Side-chain replacements in a nanobody against ribosomal protein L17

The target is 50S ribosomal protein L17 from Candidatus Berkelbacteria: MYRVVRALSDFQQTELRSQLTSLVLYEAVTTTSAKARNLVPFSNRFFNTIRNKDLGAKKVAHSTLLDKKAIAKVFEEILPRYKDSETTFVRSLKVANRKGDNAPQTMVALIAPLKVESPKAVEAKEAAKPKAAKPSKKTS

The starting nanobody is: QVQLVESGGGLVQAEGSLRLSCLVSGDTDHPPSMGWYRQAPGKQREFVARIYAFGNEAYADSVRGRFTISKDNSKKTLYLQMGSLQPEDTAVYYCRLNTEGYYWGQGTQVTVSS

Predicted structure:
């Protein structure tokens, strides 16, 4: 599964690293559906490998990403968004075929972290909501 | 070229509401994540809210429950609905678009009076 990427040709591995670098920098990338099939598992494995932010994680990031700004962004901005329990970082979605050549396209993008556990967020909003039980302010 | 034009800022009373808009113009097919940031005088720019490419939302803890981010992809417009505003929300609010490079708007001032 995730090791299949290592068996790919040098060109295919370099292409995956370039796409992952773009995904980190821009948080979404649109590519052919065939390329997206490899990119999703590659990206999720990468983010899980480096999430501990230790020296080994930094070495993996430097050997995988092709841009120093991507390396900085992944550790400083992207990884802090996710709790330790969250192990899926990217998803794909087919999008409209490219005009011109009608090639099938797939967007690969970061997914939102879990925002809140519902009960706490609902209670906080409700505590701020009611001002008065009965009277409404109409004249102002 | 991509341009971001914020609007909707202004002066509002405490507990009031404002809606900020950010129009995205230029050559972009599928805008990635977009977000709002703010910078109060003497403070560093801070994250406020983000909407991801698939539509899920994230908020800073200080605004959760009071602010709502949304977007209209057909109009290429990002919104921030701000409610229950407090003087601490006073800042210049910036729209950010992640694409081939970070794009920032010029900012819109929000001032909340007590």
């Amino acid at each position: 599964m995730y090791r299949v990427v290592r068996a790919l040709s040098d060109f295919q591995q370099t292409e995956l690293r370039s796409q992952l670098t773009s995904l980190v920098l821009y948080e979404a990338v649109t590519t052919t559906s065939a390329k997206a099939r490899n990119l999703v598992p590659f990206s999720n494995r990468f983010f899980n490998t480096i999430r501990n932010k230790d020296l080994g994680a930094k070495k993996v990031a430097h050997s995988t990403l092709l841009d120093k700004k991507a390396i900085a962004k992944v550790f400083e901005e992207i990884l802090p968004r996710y709790k330790d329990s969250e192990t899926t970082f990217v998803r794909s979605l087919k999008v409209a075929n490219r005009k011109g050549d009608n090639a099938p396209q797939t967007m690969v993008a970061l997914i939102a972290p879990l925002k809140v556990e519902s009960p706490k967020a609902v209670e906080a909003k409700e505590a701020a909501k009611p001002k008065a039980a009965k009277p409404s302010k109409k004249t102002s | 070229q991509v341009q971001l034009v914020e609007s909707g800022g202004g002066l509002v009373q405490a507990e009031g509401s404002l809606r900020l808009s950010c129009l995205v113009s230029g050559d972009t097919d599928h805008p990635p994540s977009m977000g709002w940031y703010r910078q109060a005088p003497g403070k560093q720019r801070e994250f406020v809210a983000r909407i991801y490419a698939f539509g899920n939302e994230a908020y800073a803890d200080s605004v959760r429950g009071r602010f709502t981010i949304s977007k209209d992809n057909s109009k290429k417009t990002l919104y921030l609905q701000m409610g229950s505003l407090q003087p601490e929300d006073t800042a210049v609010y910036y729209c950010r678009l992640n694409t081939e490079g970070y794009y920032w708007g010029q900012g819109t001032q929000v001032t909340v009076s007590s």

The target's site includes helical residues Leu25, Tyr26, Lys73, Glu77 and Arg81, strand residues Arg91 to Leu93, Met107, Ala109 and Leu110, and loop residues Glu27, Asp67 and Ile111 to Pro113. The nanobody, numbered sequentially, approaches through its binding loops, CDR1 to CDR3. All structures here are models, and every effect on binding is computed rather than measured.

The first variant puts tyrosine in place of Arg50 in CDR2, and predicted affinity falls. The arginine forms a salt bridge with the target's Glu77, despite lying near positive Arg81. Neutral tyrosine cannot keep that pairing, a likely cost, though its own placement is uncertain.

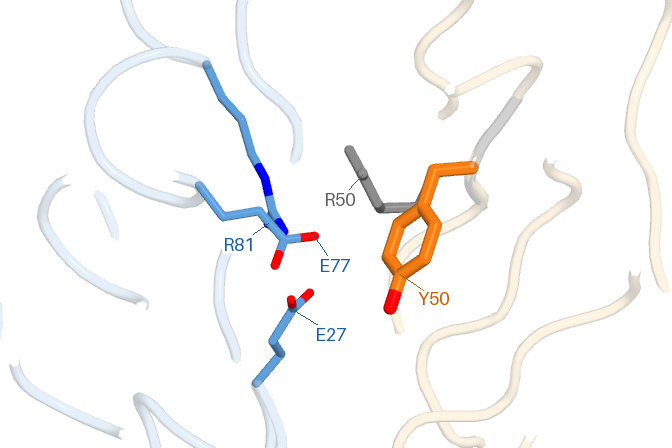
Tyrosine in place of Arg50, overlaid on the earlier pose near Glu27, Glu77 and Arg81, with the old side chain gray, the new orange and target residues blue. Dashes in these pictures mark polar contacts in a single prediction; the text follows the consensus of the predictions, so the two can differ.

Next come asparagine in place of Tyr52, tryptophan in place of both Phe54 and Asn56, and valine in place of Glu100 in CDR3. This variant is predicted to bind more weakly. Tyr52 and Phe54 normally cover a largely hydrophobic stretch of the target, which the new shapes may fit poorly, but no reliable pose emerges.

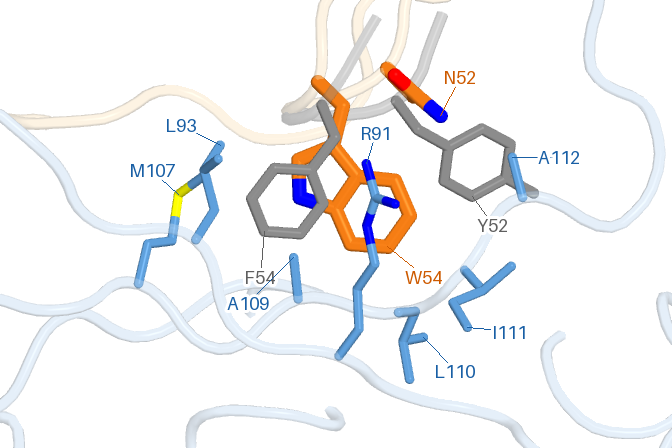
Tryptophan in place of Phe54 and asparagine in place of Tyr52, with target residues including Leu93, Met107 and Ile111.

Aspartate in place of Asn56 in CDR2 is expected to enhance affinity, and becomes the running best. Both side chains rest against the target's Ala112, while the pose shifts and Phe54 leaves the target's Ile111. These contacts do not explain the gain.

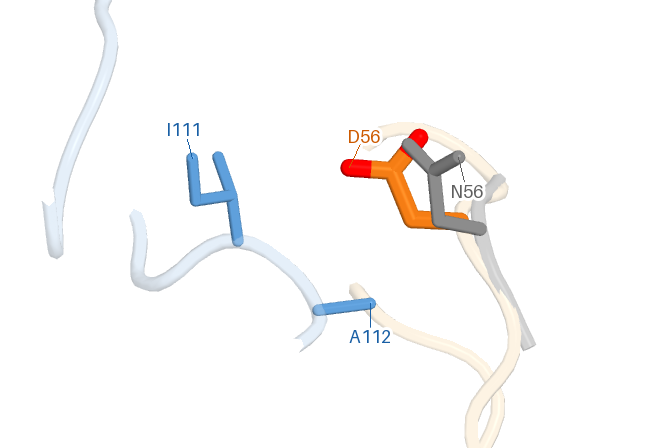
Aspartate in place of Asn56, beside the target's Ile111 and Ala112.

With tyrosine in place of Ala58 in CDR2, predicted affinity is essentially unchanged, so alanine stays. The ring lies against the target's Pro113, which alanine only grazes. The pose shifts, and Asn98 settles against the target's Glu27 while Tyr52 loses its hydrogen bond to Arg81, so gains and losses may cancel.

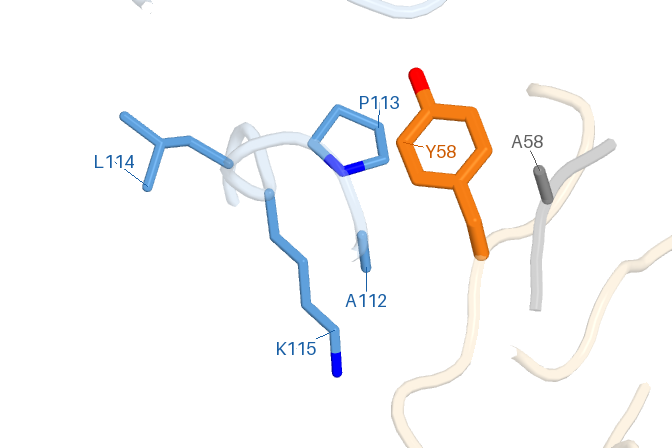
Tyrosine in place of Ala58, with target residues Ala112 to Lys115.

Another variant combines aspartate in place of Tyr52, glycine in place of Phe54, isoleucine in place of Tyr59 and alanine in place of Gly101. Predicted affinity decreases sharply, and the pose is unresolved. Tyr59 and Gly101 have only marginal contacts, so removing the two well-packed CDR2 rings is the likelier cause.

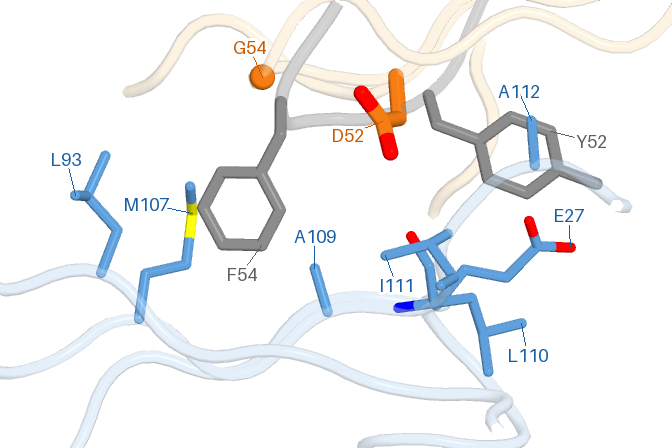
Aspartate in place of Tyr52 and glycine in place of Phe54, overlaid on the earlier pose near target residues including Leu93 and Leu110.

Asparagine in place of Asp56, threonine in place of Ala58, glutamine in place of Arg96 and serine in place of Glu100 are together predicted to destabilize the complex greatly. The set undoes the earlier gain at 56 and removes the charge that pairs CDR3's Arg96 with the target's Glu77. Either could contribute, but the model offers no dependable pose.

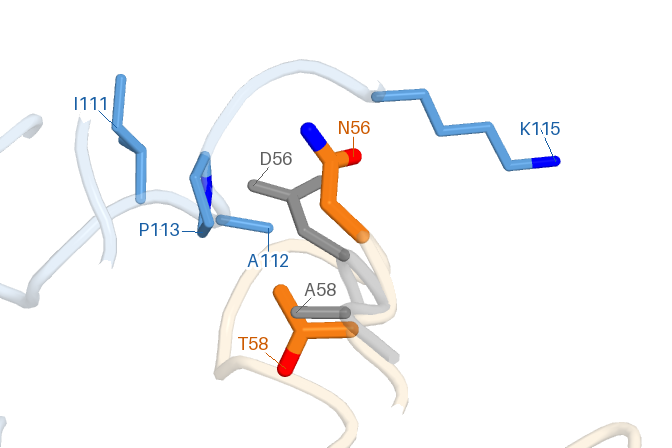
Threonine in place of Ala58 and asparagine in place of Asp56, near the target's Ile111, Ala112, Pro113 and Lys115.

Aspartate in place of Phe54, alone, is expected to reduce affinity. The pose shifts and aspartate forms a salt bridge with the target's Arg91, but the ring's contacts with Ser92, Leu93, Met107 and Ala109 disappear. An ion pair apparently cannot repay the loss of that nonpolar cover.

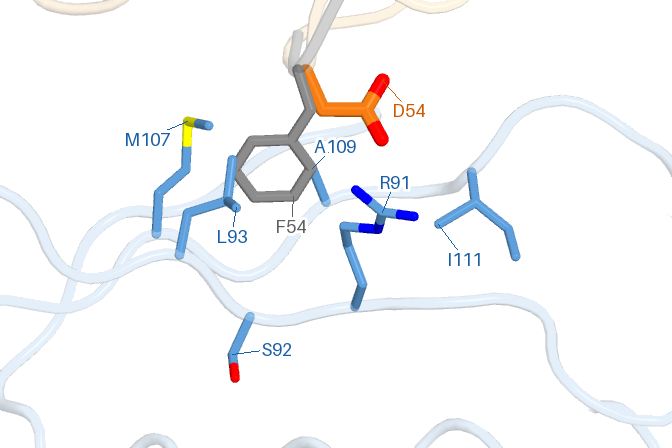
Aspartate in place of Phe54, with target residues including Arg91, Leu93 and Met107.

Isoleucine in place of Thr99 in CDR3 is predicted to stabilize the complex, making this the running best. It presses against the target's Tyr26, which threonine only brushes. Glu100 gains hydrogen bonds to Tyr26 and the Leu25 backbone, and Asp56 to the Ala112 backbone, although Tyr52 loses its bond to Arg81. The benefit may thus be partly indirect.

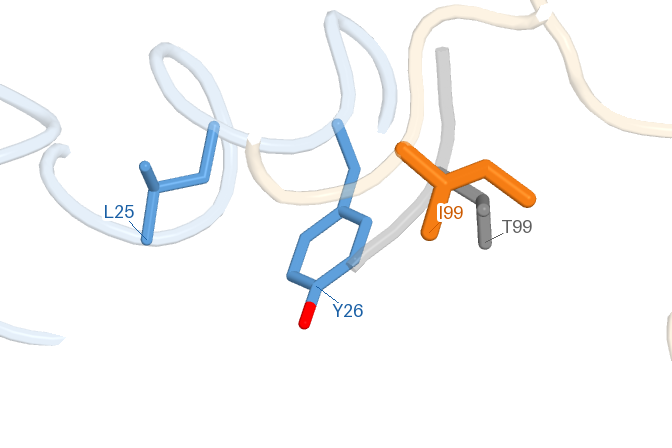
Isoleucine in place of Thr99 near the target's Leu25 and Tyr26, with the old binder overlaid on the new pose.

With valine in place of Asn98 in CDR3, predicted affinity decreases. Valine meets the target's Tyr26 and Glu27 more closely, but the new backbone bonds to Ala112 and Leu25 vanish, and Arg96 approaches the target's like-charged Lys73. Closer local packing seems to cost a good fit elsewhere.

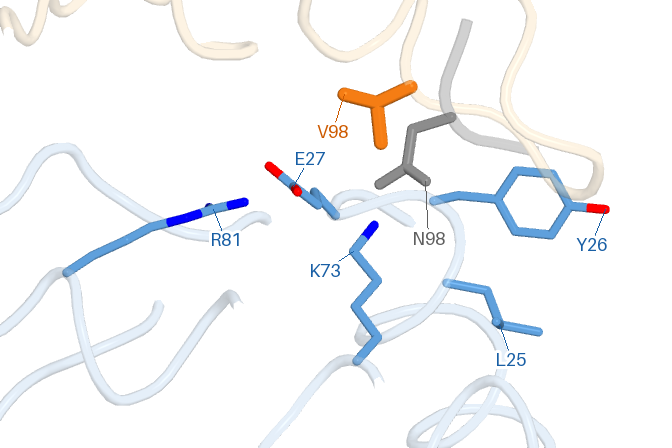
Valine in place of Asn98, among the target's Leu25, Tyr26, Glu27, Lys73 and Arg81.

The next variant carries threonine in place of Ser33 in CDR1, glutamate in place of Ala58, serine in place of Ile99 and arginine in place of Glu100. Predicted affinity rises, and all four enter the running best.

Thr33 keeps the hydrogen bond to the target's Glu27, Glu58 stays against Pro113, and Ser99 largely releases Tyr26. Glu100 had paired with the target's Lys69 while lying near Asp67. Arg100 reverses that arrangement, pairing with Asp67 and lying along Leu25 and Tyr26 without glutamate's hydrogen bonds. In CDR1, His30 gains contact with the target's Ala28, and both it and Pro31 reach Met107. No single replacement can be credited.

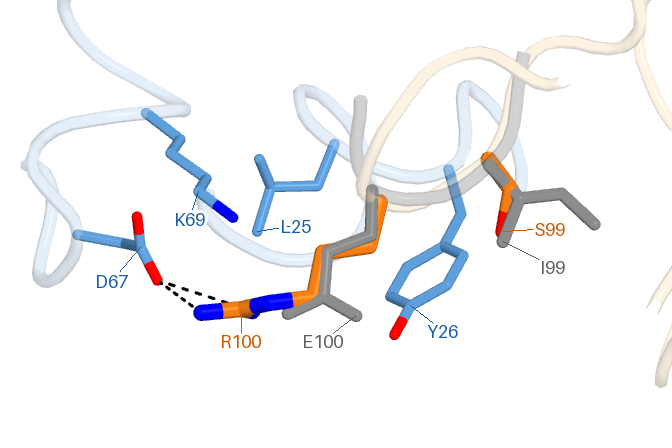
Arginine in place of Glu100 and serine in place of Ile99, with the target's Leu25, Tyr26, Asp67 and Lys69.

A variant with tyrosine in place of Phe54, glycine in place of Asp56, aspartate in place of Ser99 and tryptophan in place of Tyr102 is predicted to bind much more weakly. Tyr54 abandons the target's Leu93 and Met107 and bonds to the Ala112 backbone, which Gly56 no longer holds. In CDR3, Asp99 makes little contact and Trp102 loses the target's Glu77. The penalty may be shared.

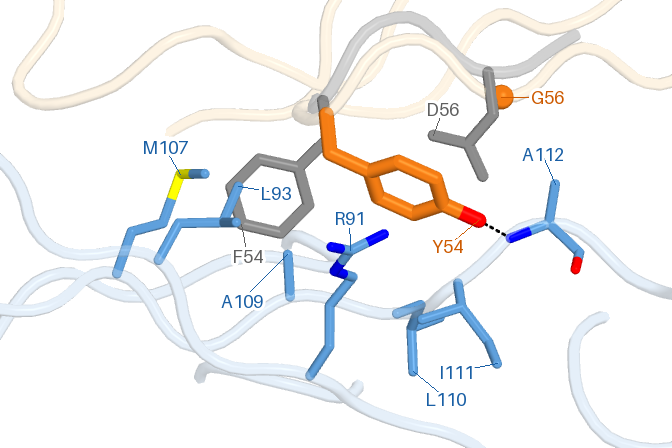
Tyrosine in place of Phe54 and glycine in place of Asp56, near target residues including Arg91, Ile111 and Ala112.

Histidine in place of Tyr52, alone, is expected to reduce affinity greatly. In the running best, tyrosine again hydrogen-bonds to the target's Arg81 and spans Leu110 to Pro113. The smaller ring retains only Ile111 and Ala112, and the links from Thr33 to Glu27, Arg50 to Glu77 and Asp56 to Ala112 also break. Tyrosine's reach probably helps seat its neighbors.

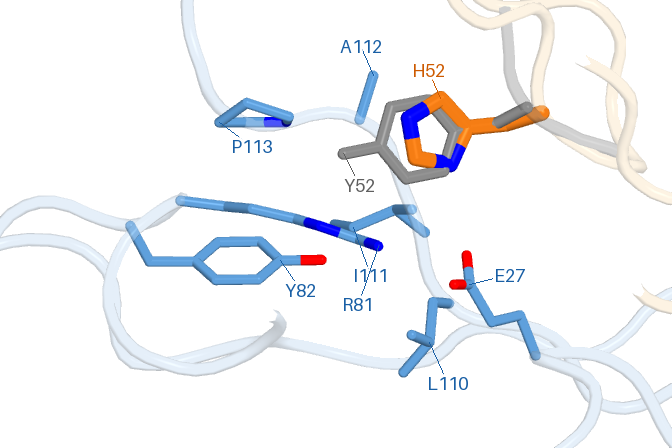
Histidine in place of Tyr52, with target residues including Arg81 and Leu110 to Pro113.

With isoleucine in place of His30, serine in place of Phe54, glycine in place of Asp56 and phenylalanine in place of Tyr102, predicted affinity falls steeply. Ile30 loses Met107 and the hydrogen bond to the target's Ala28 backbone. Ser54 trades broad packing for a bond to the Leu110 backbone, Gly56 and Phe102 hardly engage, and Arg50's salt bridge breaks. These losses plausibly add up.

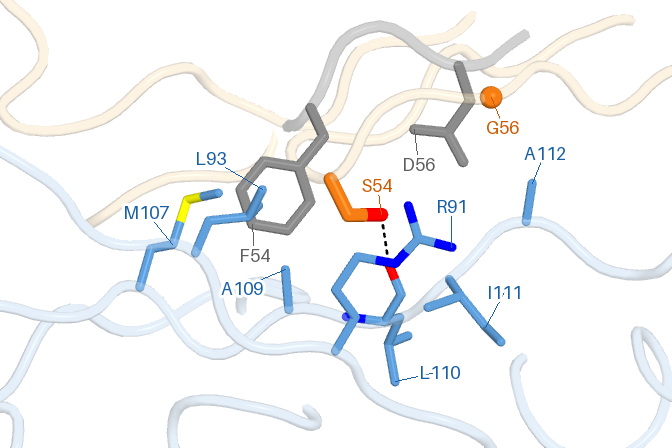
Serine in place of Phe54 and glycine in place of Asp56, with target residues including Leu93, Leu110 and Ala112.

Tyrosine in place of both Arg50 and Asp56, tryptophan in place of Tyr52 and leucine in place of Phe54 are predicted to destabilize the complex severely. The pose is too uncertain to interpret, but the set strips CDR2 of its salt bridge to Glu77 and reshapes both rings, suggesting that hydrophobic bulk alone is insufficient.

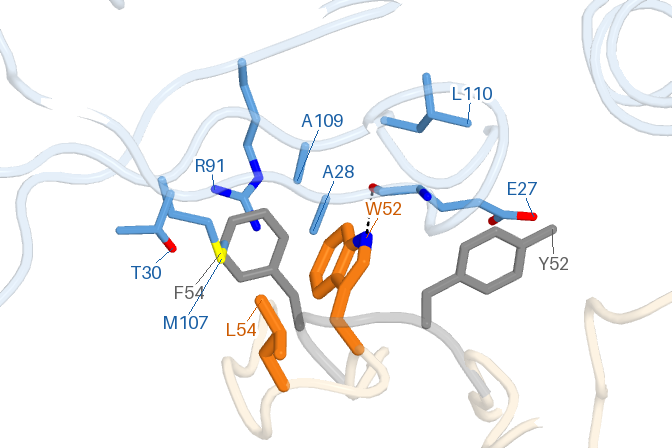
Tryptophan in place of Tyr52 and leucine in place of Phe54, near target residues including Arg91, Met107 and Leu110.

Tyrosine in place of Pro32 in CDR1 brings a large decrease in predicted affinity. Neither residue contacts the target consistently, yet His30 loses its packing against Ala28 and Met107, and Tyr52 against Arg81. Proline restricts the backbone and may hold this loop in a useful shape.

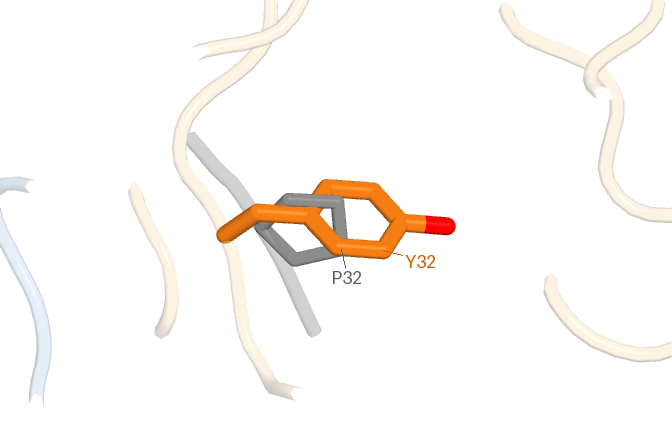
Tyrosine in place of Pro32, with the old binder overlaid on the new pose and no target residue close enough to draw.

The best design overall carries Thr33, Asp56, Glu58, Ser99 and Arg100. It has a confidently modeled interface and is predicted to bind far more tightly than the start: QVQLVESGGGLVQAEGSLRLSCLVSGDTDHPPTMGWYRQAPGKQREFVARIYAFGDEEYADSVRGRFTISKDNSKKTLYLQMGSLQPEDTAVYYCRLNSRGYYWGQGTQVTVSS

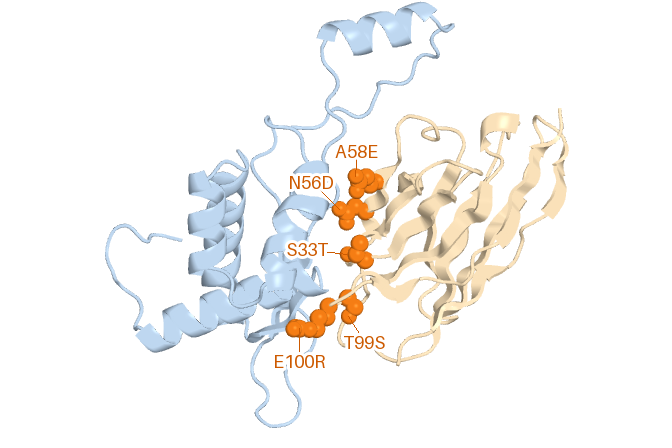
The final complex, with the target pale blue, the binder pale orange and side chains differing from the start as orange spheres.

For this target, the predictions favor a CDR2 with tyrosine at 52 reaching Arg81 and Leu110 to Pro113, phenylalanine at 54 covering Leu93 and Met107, arginine at 50 facing Glu77, and aspartate at 56 beside Ala112. They also favor proline at 32 and asparagine over valine at 98, near the target's Glu27. His30, Thr33, Arg96, Arg100 and Tyr102 complete the interface, though none is tested alone, while positions 58 and 99 appear more tolerant. The modeled results argue against shrinking the CDR2 rings, removing the positive charges near Glu77, or gaining a local contact at the expense of the surrounding fit.